Substitutions in a nanobody against an archaeal winged helix protein

The target is an ArnR1-like winged helix-turn-helix domain-containing protein from Archaea.

Target sequence: MFKKRRIKKDYDAALAEGETGDAEKILKENPWLQDYIEEDDDAEIGFKQICGAIGIMEDELHGPVPIDEVLYCLEMDFSNKMPASELESLLISLEAKNYIKNEAGGYTLTIEGGRICDNYLNKISRELHQELELDSI

Starting nanobody, numbered sequentially along the chain: QVQLVESGGGLVQAGGSLRLSCVVSGSSSGINIMGWYRQAPGKQRELVAAIIGRVLTAYVDSVKGRFTISKDNAKKTVYLQMNSLKPEDTADYFCNLRPLDDPDVEVWGQGTQVTVSS

Predicted starting complex, target first:
Amino acid sequence: MFKKRRIKKDYDAALAEGETGDAEKILKENPWLQDYIEEDDDAEIGFKQICGAIGIMEDELHGPVPIDEVLYCLEMDFSNKMPASELESLLISLEAKNYIKNEAGGYTLTIEGGRICDNYLNKISRELHQELELDSI
Amino acid sequence: QVQLVESGGGLVQAGGSLRLSCVVSGSSSGINIMGWYRQAPGKQRELVAAIIGRVLTAYVDSVKGRFTISKDNAKKTVYLQMNSLKPEDTADYFCNLRPLDDPDVEVWGQGTQVTVSS
């Protein structure tokens, strides 16, 4: 087990056991841990993932994204498998919120949907790099 | 229950190329980080590259520009394309899968040996 990952695990275990003094000591000795503390997220995760999937597939297809490609990306890239009927309902809601547009050939992101997409993908990319940094010595 | 099987290792001369494959069987939920690690004799296992989905990639500095991680979802396979190989790349290479939300539930493959001769 990598040194940083072990320290993070000890911190999480101390919190889970109610050992706040031990957790505070670990934080004092390892200030970098502050960057790995979980933040609250109020937005609907399903909406974020759909915006993310449309953004990814828009770049790959160089155009509007058919619903089958959104379903595929959700399942393959985000492990979010859902019935097409459920996705259709969520797409209607996202369109009503002006996060996406239904154009000939499929869906595209609005400016606001693009912001949601970028924020979500940047968060996931940051989490990826944080996990990999925990594996470093 | 997920299982990982690596292949594609072998003996290659410096400057050569190899492509490692990691076939994923079974299923997991949530967002997964898939990665390649390597371990030289007498050394600790170290990260080489990782990927989330098909587009979110990360590399250690020593392999940037030479190695490429990629994923083929239809074949359930993660690849490591290794170009401009150096003797320092000699190691056992291991595929790893871990859930982003619960990294302690991780799976390792059996490894595949890469030997780069000078």

All structures and effects on binding described here are computed rather than measured, and they may be mistaken.

Q: The nanobody's I33, in CDR1, rests against target residues L128 and E131. What does I33T do?

A: The modelled interaction gets much weaker, and the starting design remains the template. The variant has no reliable placement on the target, so its contacts cannot be read. Threonine keeps the branched shape of isoleucine but is shorter and carries a hydroxyl, which probably makes it a poor partner for the nonpolar side chain of target L128.

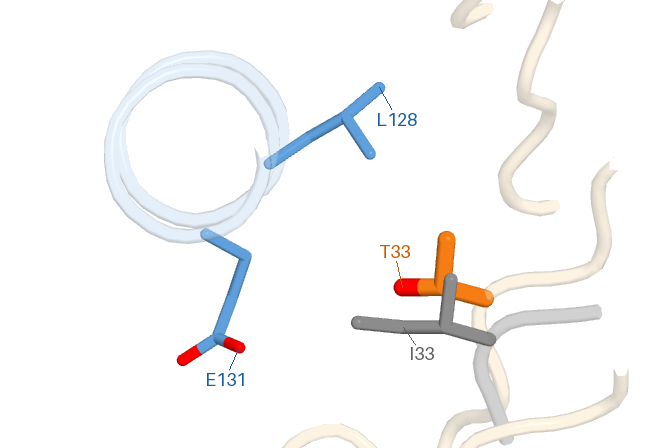
I33T beside target L128 and E131, with the old side chain in gray, the new one in orange and target residues in blue. Dashes in these pictures mark polar contacts in a single prediction; the text follows the consensus of the predictions, so the two can differ.

Q: In CDR3, the nanobody's L100 lies against target E127. How does L100N fare?

A: This substitution is predicted to diminish binding greatly and is dropped. No trustworthy pose emerges. Although the partner is a glutamate, leucine can lie along the carbon portion of its side chain, and the polar amide of asparagine may be unable to replace that contact.

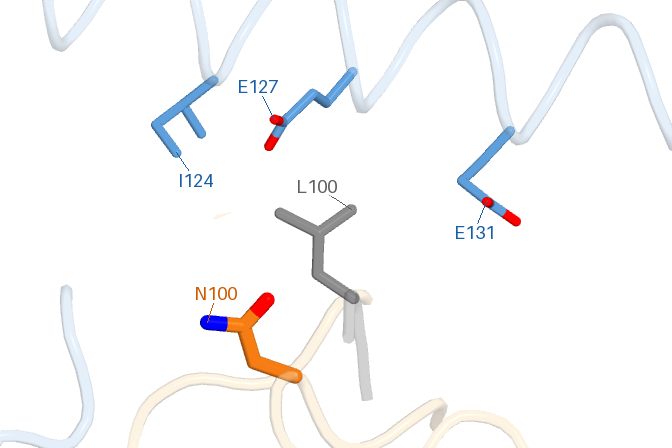
L100N laid onto the earlier design's pose, with target I124, E127 and E131.

Q: L56, in the nanobody's CDR2, packs against target I124. What happens with its isomer, in L56I?

A: The variant is superior by the score and becomes the template. The new isoleucine keeps the contact with target I124 and also reaches L121 and S125. In the nanobody's framework, K71 gains a hydrogen bond to the backbone of target M76, and N73 meets target Y72. Moving the branch nearer the backbone seems to fit this stretch of helix better without giving up any hydrophobic character.

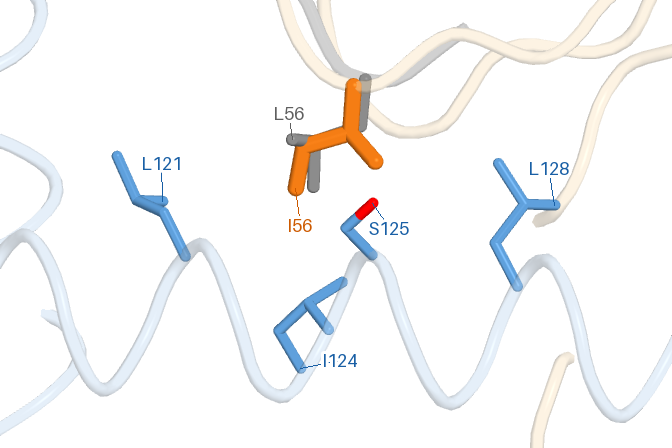
L56I with target L121, I124, S125 and L128.

Q: The small A50 of CDR2 touches target L132. What is the effect of A50W?

A: The modelled interaction becomes far weaker, so the L56I template stands. The variant cannot be positioned with confidence. Alanine already reaches the target with only a methyl group, which suggests there is too little room here for an indole ring.

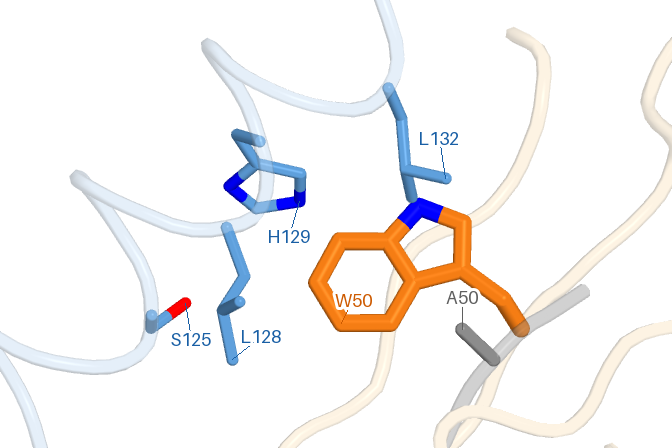
A50W with target S125, L128, H129 and L132.

Q: G53, also in CDR2, only grazes target D77. What comes of G53R?

A: By the score it is far inferior, and it is set aside. The complex is too uncertain to show whether the arginine pairs with the aspartate. Target F78 and I124 lie close by, and a long, charged side chain may be costly to bury among such nonpolar neighbors.

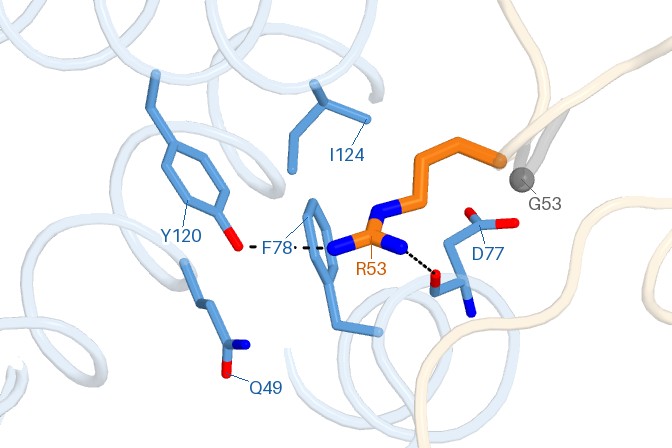
G53R with target Q49, D77, F78, Y120 and I124.

Q: The nanobody's I31, in CDR1, sits against target F78. How does I31F compare with the template?

A: It is predicted to diminish binding and is not kept. The phenylalanine loses the packing with target F78 and merely brushes D77 and S79, while the nanobody's L100 comes away from target E127. The ring is probably too bulky for the place that isoleucine occupies.

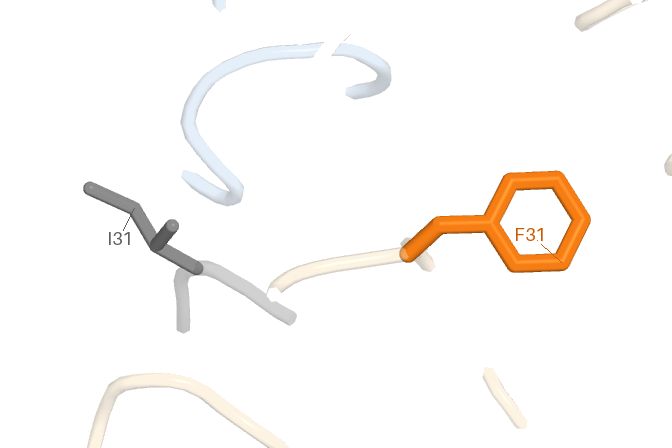
I31F with the old binder laid onto the new pose, where no target residue is close enough to be drawn.

Q: S28 in CDR1 makes only glancing contact with target S79. Does S28T change anything?

A: The modelled interaction stays about the same, and the template keeps its serine. The threonine does form a hydrogen bond to target S79. Such a bond at the edge of an interface may be worth little, since water can satisfy the same groups.

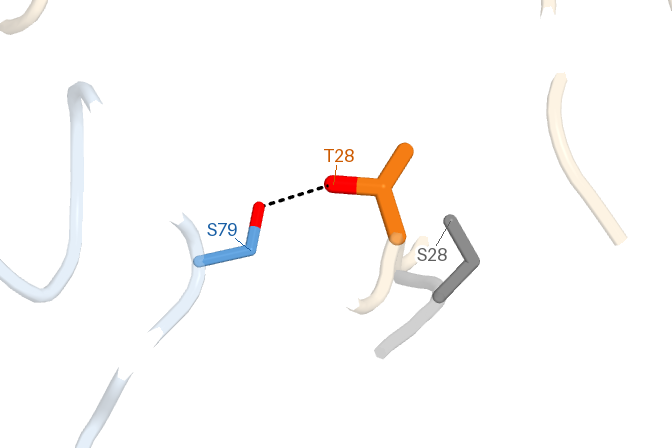
S28T with target S79.

Q: The next nanobody residue, S29, also just skims target S79. What about S29L?

A: A large loss of binding is predicted, and the substitution is discarded. The leucine finds no lasting contact with the target, and over in CDR3, D104 stops packing against target K9. These changes hardly explain the size of the loss, though an altered shape of CDR1 is one possibility.

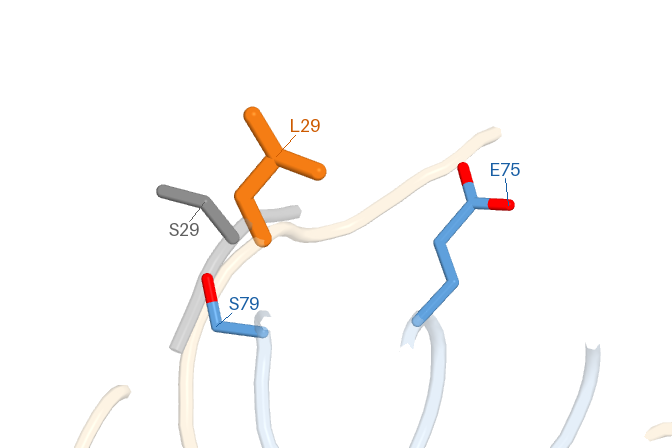
S29L with the old binder laid onto the new pose, showing target E75 and S79.

Q: What does I33R do to the CDR1 position that packs against target L128 and E131?

A: The variant is inferior by the score, so isoleucine stays. Arginine forms a salt bridge with target E131, but no longer packs on L128, and the nanobody shifts. Its A50 now meets target L128, while its G30 loses a backbone hydrogen bond to target S79, its I52 leaves target I124, and its K71 loses the bond to target M76. Together with I33T, this suggests that nonpolar packing at position 33 matters more than a charge pair.

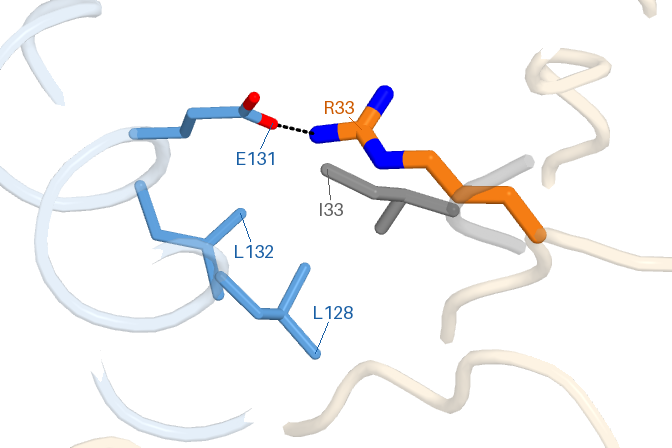
I33R with target L128, E131 and L132.

Q: How does G53H fare in place of the CDR2 glycine that lightly touches target D77?

A: The modelled interaction gets weaker, and the template is unchanged. Locally the histidine is well connected: it packs against target F78 and I124 and forms hydrogen bonds to Y120 and the backbone of D77. The nanobody's K71 also gains a salt bridge with target D77. In CDR3, however, L100 loses target E127, D104 loses its packing on target K9, and R98 moves away from the like charge of target R5. The rigid, polar ring may fit only at the expense of packing elsewhere.

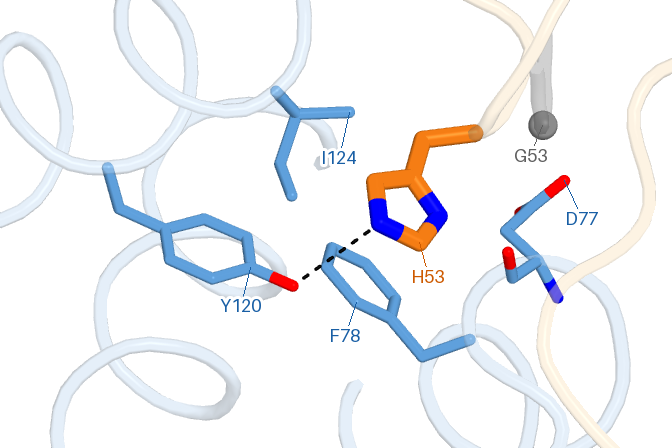
G53H with target D77, F78, Y120 and I124.

Q: In the template, P103 of CDR3 has only faint contact with target R5 and E131. What follows from P103Y?

A: Predicted binding is essentially unchanged, and proline is retained. The tyrosine packs against target R5, as aromatic rings often do with arginine, but this contact appears too peripheral to make a difference.

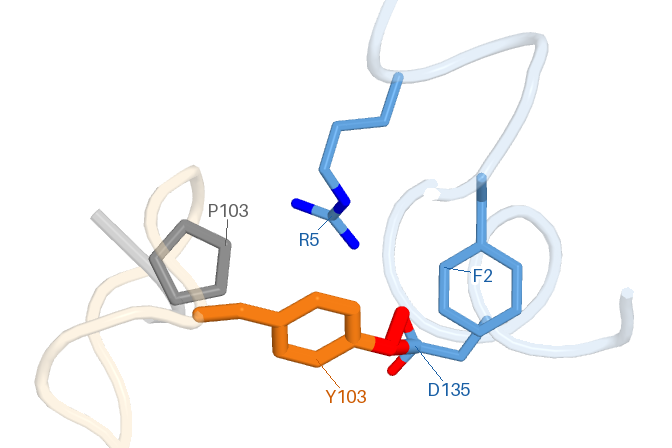
P103Y with the old binder laid onto the new pose, showing target F2, R5 and D135.

Q: D101, in the nanobody's CDR3, has no persistent contact with the target. What does D101S do?

A: The two designs are about level by the score, so the template stays as it is. Serine makes no steady contact either. The position probably faces solvent, where either small polar residue is comfortable.

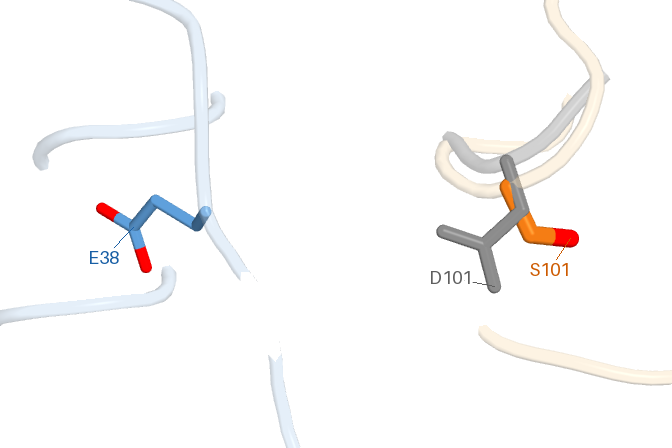
D101S with target E38.

Q: And G53L, at the CDR2 glycine that scarcely reaches target D77?

A: It is predicted to boost binding greatly, and the template now carries both L56I and G53L. The leucine packs against target D77, F78 and I124. The nanobody's K71 gains a salt bridge with target D77, while its A58 gives up contact with target L128. That salt bridge also appears with histidine, so it is unlikely to explain the gain alone. More probably, leucine fills a largely nonpolar space that glycine leaves empty, without the charge of arginine or the stiff polar ring of histidine.

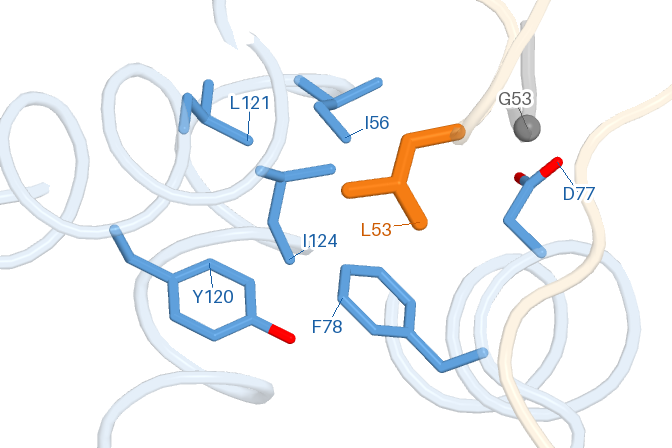
G53L with target I56, D77, F78, Y120, L121 and I124.

Q: In this template, the nanobody's S28 still only brushes target S79. How does S28T do here?

A: Once again the modelled interaction hardly moves, and the substitution is not adopted. This time the threonine just grazes target S79, with no hydrogen bond. The similar outcome with and without that bond suggests it contributes little.

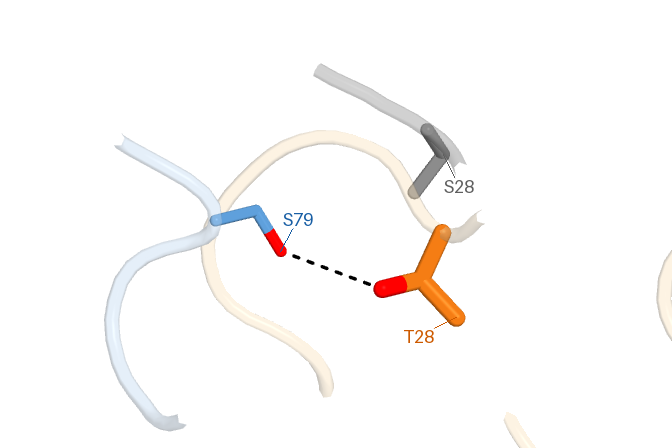
S28T with target S79.

Q: The nanobody's I52, in CDR2, lies against target I124 and L128. What is the result of I52P?

A: The variant is markedly inferior by the score and is left behind. Proline still touches both target residues, and the nanobody's I31 now reaches target I124, but its K71 loses the hydrogen bond to the backbone of target M76. The contacts account for little of so large a drop. Proline restricts the backbone and lacks an amide hydrogen, so it may strain the segment that positions the nanobody's L53 and I56.

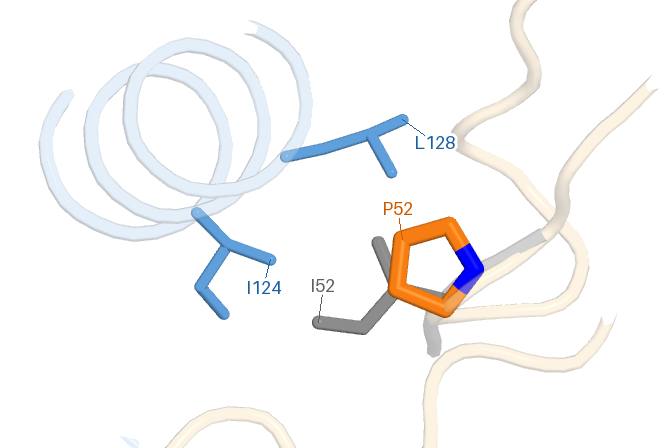
I52P with target I124 and L128.

Q: What does proline do in CDR1, where I31P replaces the isoleucine resting on target F78?

A: Little change in binding is predicted, and the template keeps I31. Proline preserves the packing with target F78. Since phenylalanine loses that contact in the earlier template, the position seems to suit a compact nonpolar residue.

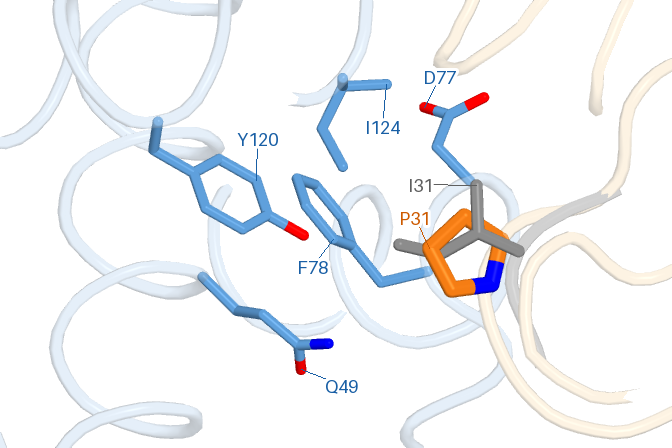
I31P with target Q49, D77, F78, Y120 and I124.

Q: Which design is best overall?

A: It is the starting nanobody with L56I and G53L, both in CDR2. Its modelled interaction is far stronger than that of the start, and its interface is predicted with confidence.

Final sequence: QVQLVESGGGLVQAGGSLRLSCVVSGSSSGINIMGWYRQAPGKQRELVAAIILRVITAYVDSVKGRFTISKDNAKKTVYLQMNSLKPEDTADYFCNLRPLDDPDVEVWGQGTQVTVSS

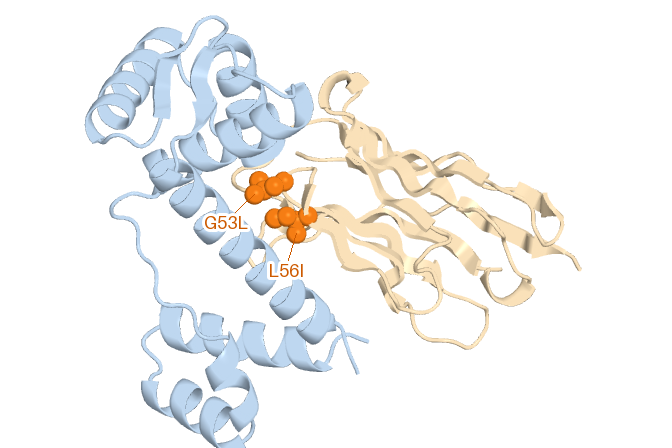
The whole final complex, with the target in pale blue, the binder in pale orange and the side chains that differ from the start as orange spheres.

Q: What does this target want from a binder?

A: The predictions favor aliphatic side chains fitted closely against target F78 and the helix bearing L121, I124, L128 and L132. On the nanobody, that means leucine at 53, isoleucine at 33, 52 and 56, a compact nonpolar residue at 31 and a small one at 50. They also favor keeping the nanobody's L100 against target E127.

Charge pairs surround this core in the final model. The nanobody's R54 pairs with target E60 and D77, its K71 with target D77, its R98 with target D135 and its D104 with target K9. None of these nanobody residues is substituted, so their individual worth is untested.

The predictions argue against polar or charged replacements at nanobody positions 33, 53 and 100, large aromatic rings at 31 and 50, proline at 52 and leucine at 29. The substitutions tried at 28, 101 and 103 make little difference. Against this target, a well-shaped nonpolar fit is predicted to do more for binding than an added hydrogen bond or salt bridge.